Heavy- and light-chain changes in an antibody Fv against the TilS substrate-binding domain

The target is the substrate-binding domain of TilS, a bacterial enzyme that modifies a transfer RNA. The binder is an antibody Fv, made of one heavy-chain and one light-chain variable domain. Residues are numbered sequentially along each chain as shown, not by an antibody numbering scheme.

Target sequence: MALGLPPRIDGLQALSRPRQANALRHWLRQVHGTSASKAQLDELLDQLADCTTRGHHLHLKIGRGFVRRQGDTLEWHAA

Starting binder sequence: VH: EVQLVESGGGLVQPGGSLRLSCAASGFTFSFYYMHWVRQAPGKGLEWVASIDPDDGSTYYADSVKGRFTISADTSKNTAYLQMNSLRAEDTAVYYCAREDFLLYGALDYWGQGTLVTVSS VL: DIQMTQSPSSLSASVGDRVTITCRASQSIYFALAWYQQKPGKAPKLLIYSADTLQSGVPSRFSGSRSGTDFTLTISSLQPEDFATYYCQQRFDVTATFGQGTKVEIK

A model of the two together, with the target as the first chain:
């Protein structure tokens, strides 16, 4: 199973928290040219830990835009 | 084309120091973790250290903690391994390698290696 | 630290044989395992990432699988160019532990 772009939530959850942080940071920079503050990233990691197989919604200001859950993946949209 | 070129290997006495360089080209250096992996003659691969150039985080194998320091200079697209208090068991070919997060942190490109010999 | 136990340490096989190499992780690492091939005098080459996904350009005779903490690399029909040493590596955590390697010799 590949992580994918946009990244799969279950793929991220299969990594340790520091590795999740790395993957998300690199995704945002490489694909969207944006970066999260430490506080924004910590909140995203906390909410990602709460994303189980249920339909938990995630919508969070990250960098100059927002990250949201779209089914099985995360997406980033500019503000 | 992605390229990684190690340099700085050589012969050094126990207790000595050596600095290795890994010059990178063909990709955006700050987007990727850089690793050092070593291989003693006739032995297997041993992970040594890694650095995230984005946030400056570093990680070390227990066998080298306190003696080795990994660093990166993004303006030069170069990673470094400062090796201090060298021991005979540090004798190895030292590879640098690039980590891609899309590949679950697998090391997709490797340099040719540079030989470090620690001997009296 | 996560330990990777690789077996066998060496094997000999004929061209055309099915070859199986295993790695066992000391704890769950989910899918975060890579396989590498190294030929004498050369740097390692990535074969498989995420336990079962072939890296671009790798022949389809190579495959990977996972059962719990046990991981398998299979070469379905061994070719002369497959003479090499194979390594697994965990990438679940920030440390990056390799197995000790398996040398494959072709008779």

All structures here are modelled, and every effect on binding is a computed estimate that no experiment has yet tested.

The site on the target joins a flexible-looking, mostly nonpolar N-terminal stretch (Met1 to Leu5) to helical segments that run from Asp10 to Ala14 and from Pro18 to Gln30, with Leu15 and Ser16 in the loop between them. The helical face is rich in positive charge, from Arg19, Arg25 and Arg29, and also offers the polar side chains of Asn22, His26 and Gln30. In the starting model, the heavy chain places three CDR-H2 aspartates, Asp52, Asp54 and Asp55, against Arg25 and Arg29, while Phe101, Leu102 and Tyr104 of CDR-H3 cover the nonpolar stretch. The light chain holds Met1 through CDR-L2 and meets Ala14 to Arg19 through CDR-L3. The starting design is the first baseline, and each design below is compared with the baseline of its moment.

Design 1. The change is light-chain p.Asp93Val, in CDR-L3. By the score, this design is inferior to the baseline, which stays in place. Asp93 hydrogen-bonds to target Ser16 in the baseline model. Val93 has no reliably modelled position, so no contact can be assigned to it. A likely reason for the loss is that valine's nonpolar side chain cannot replace the hydrogen bond to Ser16.

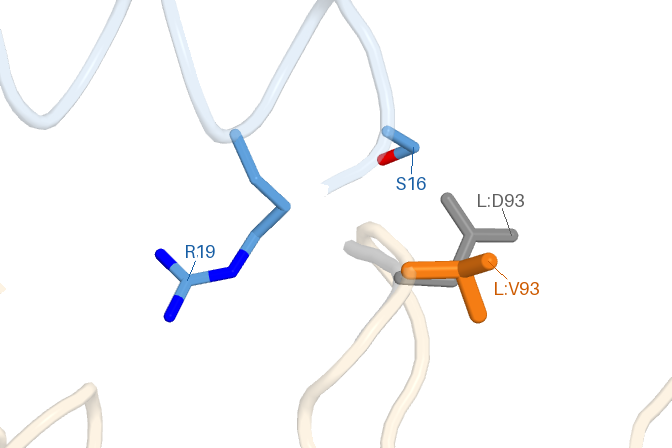
Light-chain p.Asp93Val, with the old side chain in gray, the new one in orange, and target Ser16 and Arg19 in blue. Dashes in these pictures mark polar contacts in a single prediction; the text goes by what most predictions agree on, which may be fewer bonds.

Design 2. The change is light-chain p.Tyr30Phe, in CDR-L1, which removes a hydroxyl group and keeps the aromatic ring. Predicted binding is essentially unchanged, and the baseline is kept. Tyr30 rests against target Ala14, and Phe30 does the same. Light-chain Phe31 also comes into contact with Ala14. The hydroxyl makes no listed contact with the target, which probably explains why its removal matters so little.

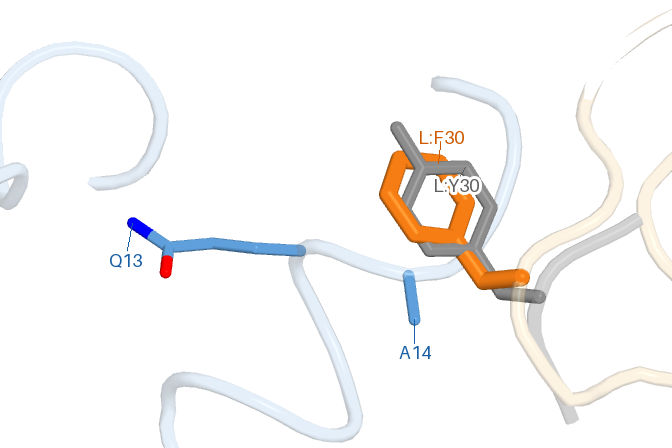
Light-chain p.Tyr30Phe beside target Gln13 and Ala14.

Design 3. Three changes are made together: heavy-chain p.Glu99Asp and p.Tyr104Leu, both in CDR-H3, and light-chain p.Tyr30Asn in CDR-L1. This design is superior by the score and becomes the new baseline, carrying all three changes. Glu99 forms a salt bridge with target Arg19, whereas the shorter Asp99 hardly reaches it. Tyr104 contacts Leu3, Gly11 and Leu15 and hydrogen-bonds to the backbone of Gly11; Leu104 keeps only the contacts with Leu3 and Leu15. Asn30 still touches Ala14. Elsewhere, the backbone of heavy-chain Leu102 gains a hydrogen bond with the backbone of Leu3, and light-chain Tyr49 now contacts Ala2. Nonpolar Leu104 may suit its nonpolar neighbors, but the three changes are not separated, so none can be credited alone.

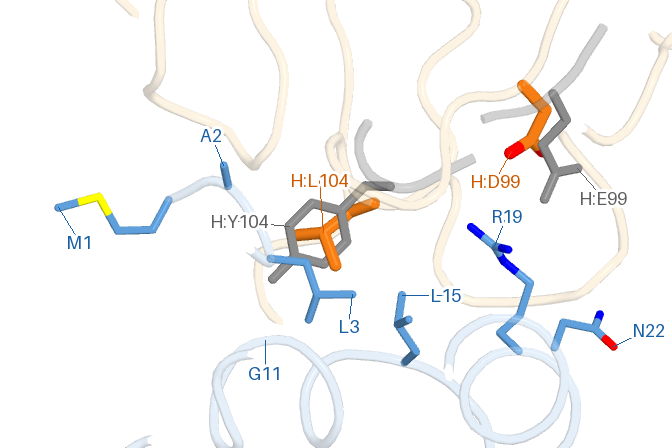
Heavy-chain p.Tyr104Leu and p.Glu99Asp, with target Met1, Ala2, Leu3, Gly11, Leu15, Arg19 and Asn22.

Design 4. The change is heavy-chain p.Leu102Phe, in CDR-H3. It is predicted to impair binding, and the baseline stands. Leu102 lies against target Gly4 and Leu5, while its backbone hydrogen-bonds with that of Leu3. The model gives Phe102 no dependable placement, so these contacts can no longer be counted on. The larger aromatic ring may simply be hard to accommodate where leucine sits.

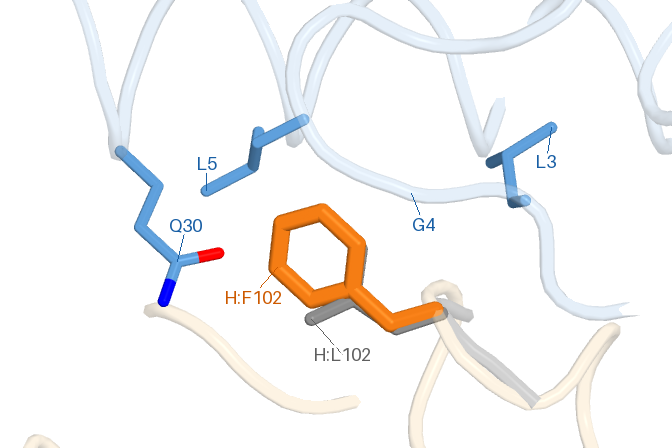
Heavy-chain p.Leu102Phe near target Leu3, Gly4, Leu5 and Gln30.

Design 5. The change is light-chain p.Phe92Met, in CDR-L3. The design is inferior by the score and is not carried forward. Phe92 covers target Ala14, Leu15 and Ser16, and its backbone makes hydrogen bonds to Ser16. Met92 keeps those backbone bonds but touches only Leu15 with its side chain. Heavy-chain Phe101 also loses its contact with Gln30. The likely cost is the aromatic surface, since the flexible methionine covers less of the target.

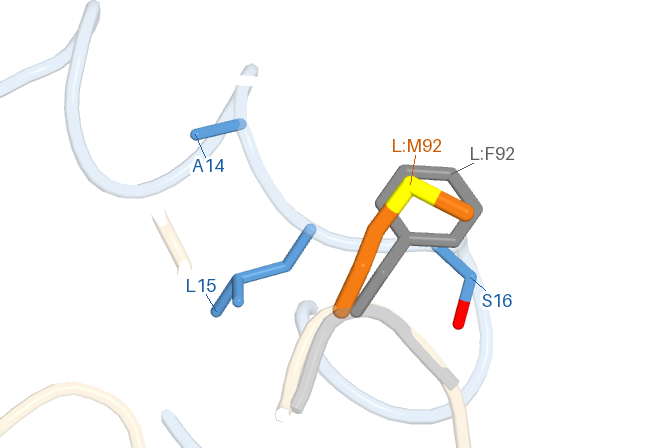
Light-chain p.Phe92Met beside target Ala14, Leu15 and Ser16.

Design 6. The change is light-chain p.Ser50Val, in CDR-L2. Predicted binding is reduced, and the baseline remains. The side chain of Ser50 hydrogen-bonds to the backbone of target Met1 and also touches that residue. Val50 keeps the touch but loses the hydrogen bond. Two neighboring contacts go as well: Tyr49 with Ala2, and the hydrogen bond from Thr53 to the Met1 backbone. Valine is close to serine in size but has no hydroxyl, which plausibly accounts for the result.

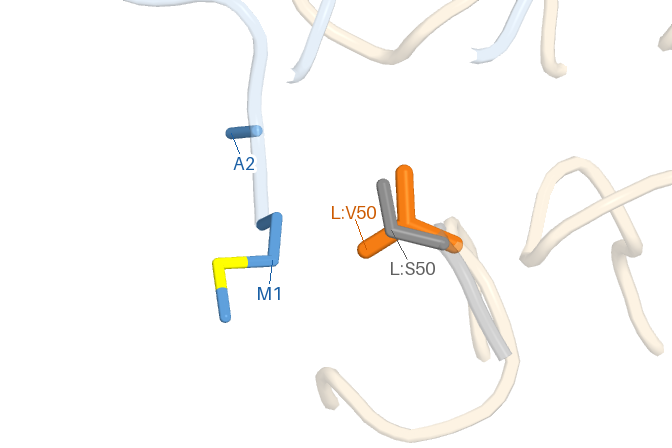
Light-chain p.Ser50Val near target Met1 and Ala2.

Design 7. The change is heavy-chain p.Ser57Asp, toward the end of CDR-H2. It is predicted to improve binding, and it joins the three earlier changes in a new baseline. Ser57 has no steady contact with the target, while Asp57 is modelled in a salt bridge with Arg25. The backbone of heavy-chain Phe31 also gains a hydrogen bond to Gln30, and light-chain Thr53 comes to rest on Met1. Adding a negative charge opposite an arginine is the simplest explanation.

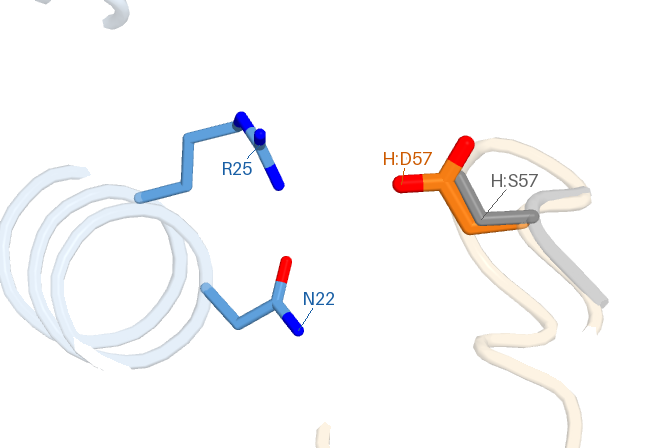
Heavy-chain p.Ser57Asp with target Asn22 and Arg25.

Design 8. The change is heavy-chain p.Gly105Asp, in CDR-H3. By the score, it is far inferior to the baseline, which is retained. Gly105 makes only slight contact with target Arg19, and Asp105 forms a salt bridge with it. Leu102 and Leu104 also pick up contacts with Gly4 and Ala23. Against this, the backbone of heavy-chain Phe31 loses its hydrogen bonds to His26 and Gln30, and Phe101 loses Leu3. Replacing glycine, the smallest and most flexible residue, may disturb the loop, though the contacts alone do not explain so large a drop.

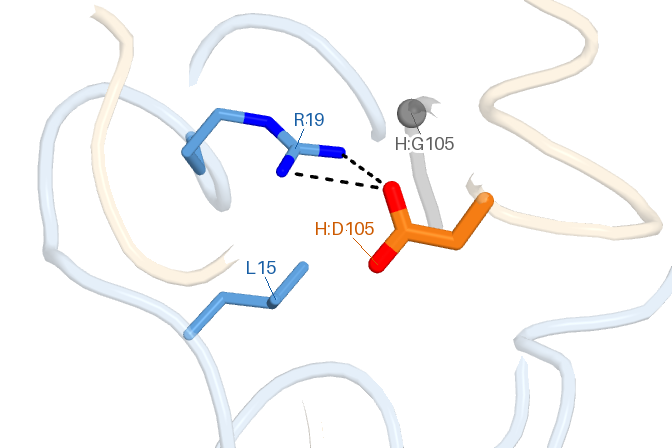
Heavy-chain p.Gly105Asp with target Leu15 and Arg19.

Design 9. The change is light-chain p.Arg91His, in CDR-L3. The result is inferior by the score, so the baseline does not move. Arg91 hydrogen-bonds through its backbone to target Arg19, with its own positive charge close to that of the arginine. His91 keeps the backbone bond and eases the clash of like charges. Heavy-chain Asp52 and Asp99 even gain salt bridges, with Arg25 and Arg19 in turn, and Phe31 reaches Arg29. The losses are the backbone bond from Phe31 to Gln30, the hydrogen bond from Tyr33 to Asn22 and the contact of Asp54 with Arg29. This balance does not clearly explain the poorer result.

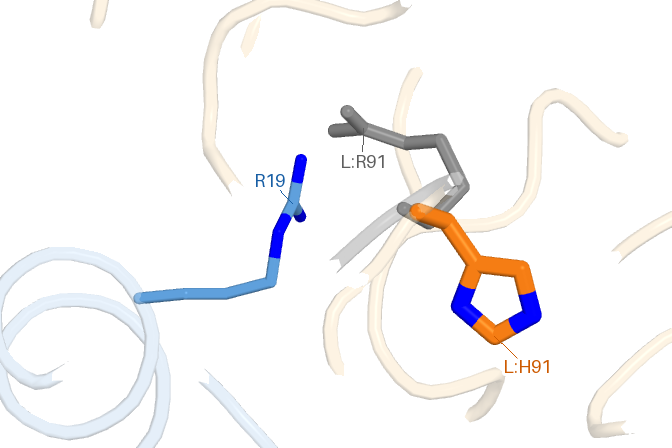
Light-chain p.Arg91His beside target Arg19.

Design 10. The change is heavy-chain p.Tyr33Asn, in CDR-H1. Predicted binding is greatly improved, and this design becomes the baseline. Tyr33 hydrogen-bonds to target Asn22 and lies against both Asn22 and His26. Asn33 gives up that broad contact but hydrogen-bonds to both residues. Heavy-chain Asp52 gains a hydrogen bond to Asn22, and light-chain Asp52 gains one to the backbone of Met1, while heavy-chain Phe31 loses its backbone bond to Gln30. A small polar side chain probably suits this polar pair better than a bulky ring.

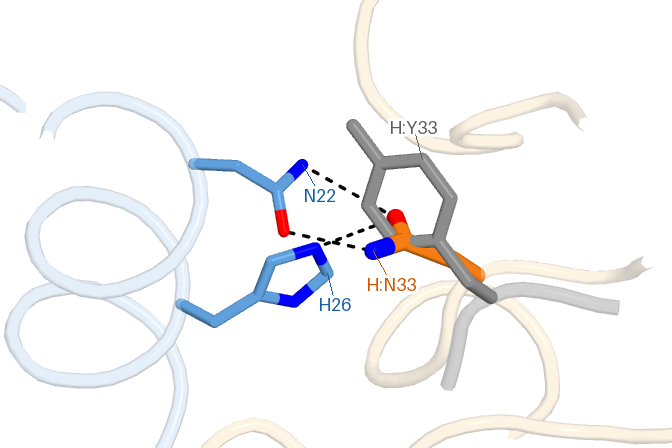
Heavy-chain p.Tyr33Asn with target Asn22 and His26.

Design 11. Three changes are combined: heavy-chain p.Asn33Thr in CDR-H1, light-chain p.Tyr49His in the framework beside CDR-L2, and light-chain p.Val94His in CDR-L3. Together they are predicted to impair binding, and the baseline is unchanged. Thr33 makes little contact with target Asn22 and loses both hydrogen bonds of Asn33. His49 still touches Ala2, while His94 keeps Arg19 but leaves Pro18. Light-chain Asp93 also loses its hydrogen bond to Ser16, and heavy-chain Phe101 loses Leu5. The lost polar contacts at position 33 may contribute, but the effects of the three changes cannot be separated.

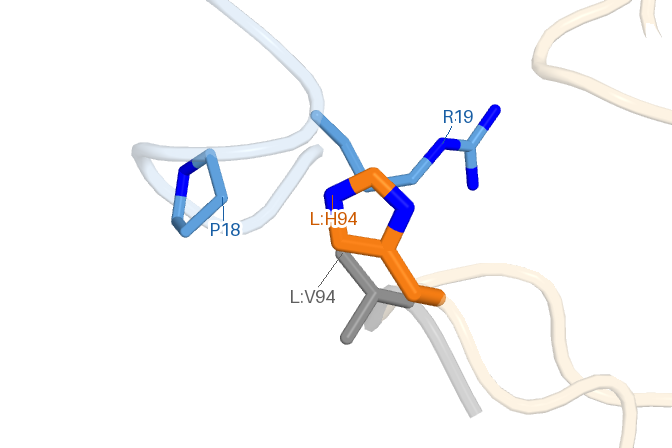
Light-chain p.Val94His beside target Pro18 and Arg19.

Design 12. Three heavy-chain changes arrive together: p.Asn33Tyr in CDR-H1, p.Asp52Ser in CDR-H2 and p.Leu102Thr in CDR-H3. The design is far inferior by the score and is set aside. Tyr33, the starting residue, now hydrogen-bonds to the backbone of target Asn22 and loses His26. Asp52 had hydrogen bonds to Asn22 and His26 and a salt bridge with Arg25; Ser52 has no steady contact. Thr102 keeps the contacts listed for Leu102. Removing the negative charge of Asp52 near Arg25 is a plausible part of the loss, but the share of each change is unknown.

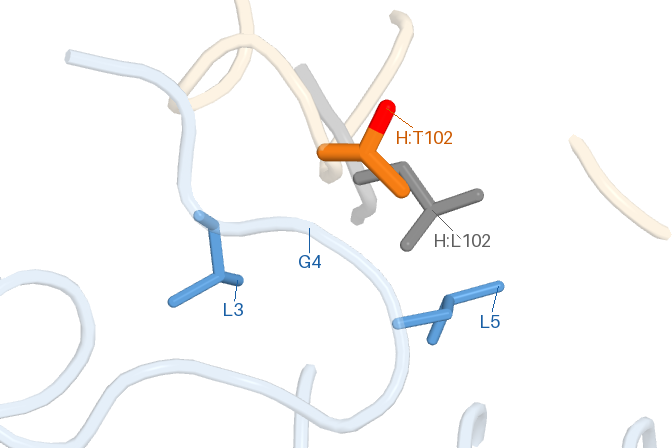
Heavy-chain p.Leu102Thr with target Leu3, Gly4 and Leu5.

Design 13. The change is light-chain p.Tyr49Gly, in the framework next to CDR-L2. Predicted binding is reduced, and the baseline holds. Tyr49 lies against target Ala2; Gly49, with no side chain, makes no steady contact. Light-chain Thr53 also loses Met1. Three contacts appear elsewhere, among them a backbone hydrogen bond between Ser50 and Met1, but they do not make up the difference. The loss of the aromatic side chain is the likely cause.

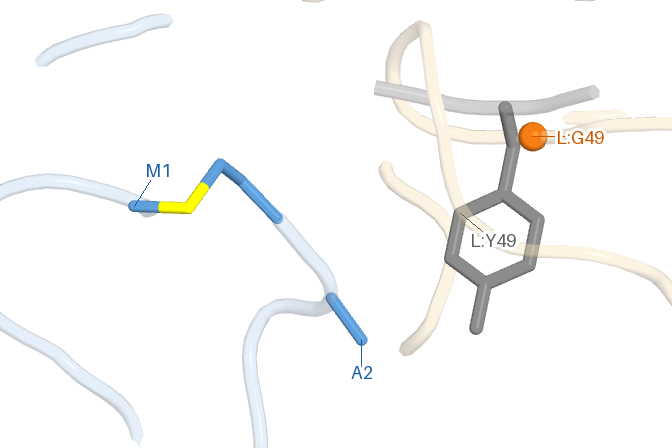
Light-chain p.Tyr49Gly near target Met1 and Ala2.

Design 14. The change is heavy-chain p.Leu102Phe, tested before on an earlier baseline and now placed beside Asp57 and Asn33. It is far inferior by the score, and the baseline is kept. This time Phe102 is placed with confidence and retains every contact of Leu102: the backbone bond with target Leu3 and the packing against Gly4 and Leu5. The one listed loss is the hydrogen bond from heavy-chain Asn33 to His26. Phenylalanine's extra bulk may strain the fit, but the contacts do not show this directly.

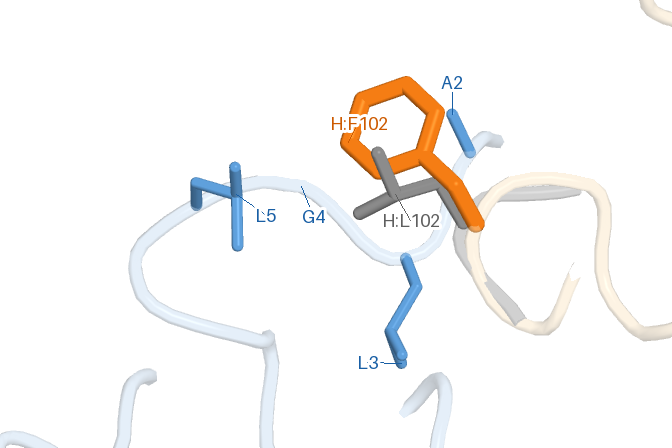
Heavy-chain p.Leu102Phe with target Ala2, Leu3, Gly4 and Leu5.

Design 15. The change is heavy-chain p.Leu104Phe, in CDR-H3. Predicted binding is about the same, and the baseline is not replaced. Leu104 touches target Leu3 and Leu15, and its backbone hydrogen-bonds to Arg19. Phe104 keeps all of this and adds Ala2 and Gly11, while light-chain Phe31 loses Gly11. Both side chains are nonpolar, which may be why this mostly nonpolar patch accepts either.

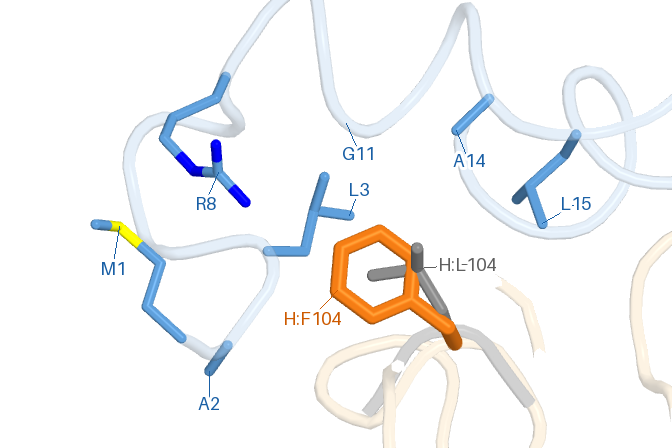
Heavy-chain p.Leu104Phe with target Met1, Ala2, Leu3, Arg8, Gly11, Ala14 and Leu15.

Design 16. The change is heavy-chain p.Phe101Ile, in CDR-H3. This design is inferior by the score, and the baseline continues. Phe101 spans target Leu3, Leu5, Ala23, His26 and Trp27, whereas Ile101 touches only Ala23 and His26. Asn33 also loses its hydrogen bond to His26, although the backbone of Phe31 regains one to Gln30. The smaller, non-aromatic isoleucine probably covers too little of this broad surface.

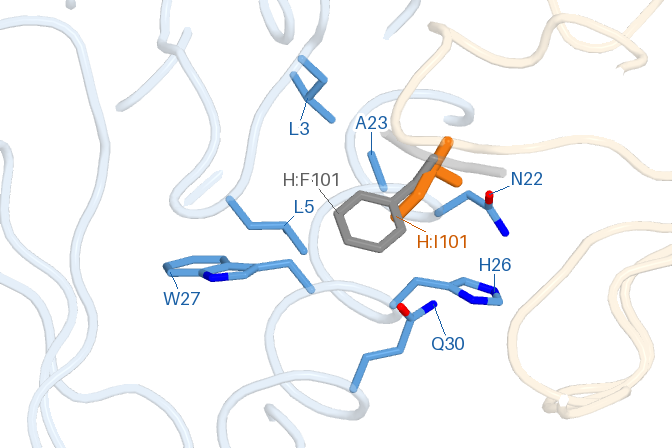
Heavy-chain p.Phe101Ile with target Leu3, Leu5, Asn22, Ala23, His26, Trp27 and Gln30.

Design 17. The change is heavy-chain p.Leu102Asp, in CDR-H3. Predicted binding is greatly reduced, and the change is not kept. Asp102 retains the backbone hydrogen bond with target Leu3, and its side chain bonds to the backbone of Gly4. The nonpolar contact with Gly4 and Leu5 disappears. A charged side chain is most likely a poor match for this nonpolar spot, even with a new hydrogen bond.

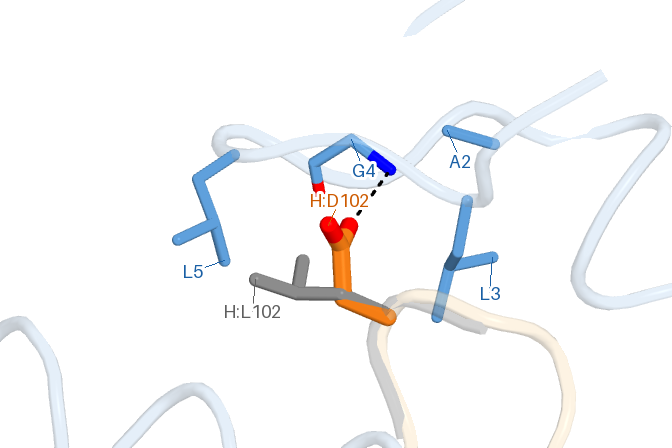
Heavy-chain p.Leu102Asp with target Ala2, Leu3, Gly4 and Leu5.

Design 18. The change is light-chain p.Ser50Thr, in CDR-L2. Predicted binding is nearly unchanged, and the baseline stays. Ser50 hydrogen-bonds to the backbone of target Met1. Thr50 does so too and adds a contact with the Met1 side of the site, while neighboring Thr53 loses its own contact there. Threonine keeps the hydroxyl, which fits the even result.

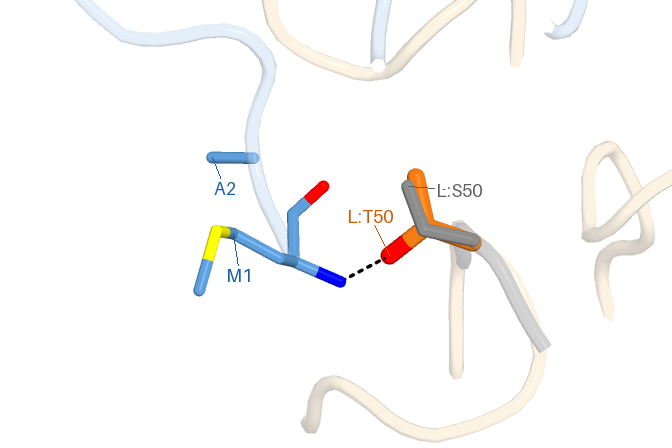
Light-chain p.Ser50Thr near target Met1 and Ala2.

The best design overall is the baseline set by Design 10. It carries heavy-chain p.Tyr33Asn, p.Ser57Asp, p.Glu99Asp and p.Tyr104Leu with light-chain p.Tyr30Asn, and it is far superior by the score to the starting design. The salt bridge of Asp57 with Arg25, seen when that change was introduced, is not among the confident contacts of this last model, so its role remains less certain.

Final binder sequence: VH: EVQLVESGGGLVQPGGSLRLSCAASGFTFSFYNMHWVRQAPGKGLEWVASIDPDDGDTYYADSVKGRFTISADTSKNTAYLQMNSLRAEDTAVYYCARDDFLLLGALDYWGQGTLVTVSS VL: DIQMTQSPSSLSASVGDRVTITCRASQSINFALAWYQQKPGKAPKLLIYSADTLQSGVPSRFSGSRSGTDFTLTISSLQPEDFATYYCQQRFDVTATFGQGTKVEIK

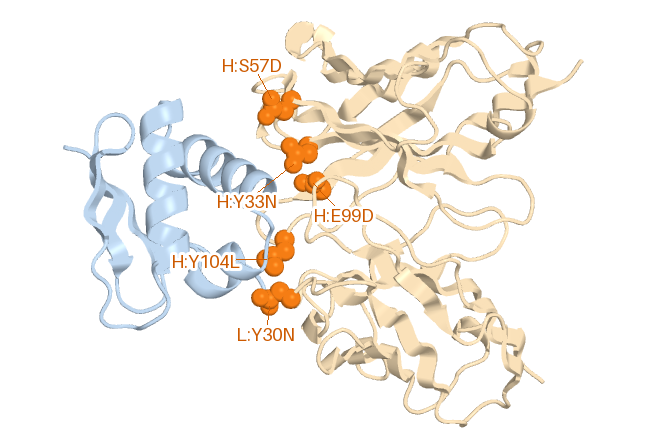
The whole final complex, with the target in pale blue, the binder in pale orange, and the side chains that differ from the start as orange spheres.

What this target wants from a binder

The predictions favor a nonpolar CDR-H3 against the target's N-terminal stretch. Heavy-chain position 101 calls for a broad aromatic side chain, and phenylalanine outranks isoleucine. Position 102 favors leucine: phenylalanine fares worse on two baselines, aspartate much worse, and threonine appears only in a poor combination. Position 104 accepts leucine or phenylalanine about equally. Glycine is best left at 105, where even a new salt bridge accompanies a large predicted loss.

Facing the helices, a small polar asparagine at heavy-chain position 33 suits Asn22 and His26 better than tyrosine. Aspartates in CDR-H2 suit the arginines: adding one at 57 is predicted to help, and losing the one at 52 is part of a much poorer combination.

On the light chain, position 50 needs a hydroxyl, from serine or threonine, to hold the backbone of Met1. Phenylalanine at 92, aspartate at 93 and tyrosine at 49 are worth keeping over methionine, valine and glycine respectively. Arginine at 91 also outranks histidine, for reasons the contacts leave open. Position 30 is more tolerant, since tyrosine and phenylalanine score alike and asparagine sits in the best design, though its own effect was never isolated.

The main things to avoid are charge or extra bulk at heavy-chain position 102, loss of aromatic cover at heavy-chain 101 or light-chain 92, and the assumption that an added contact always means stronger predicted binding.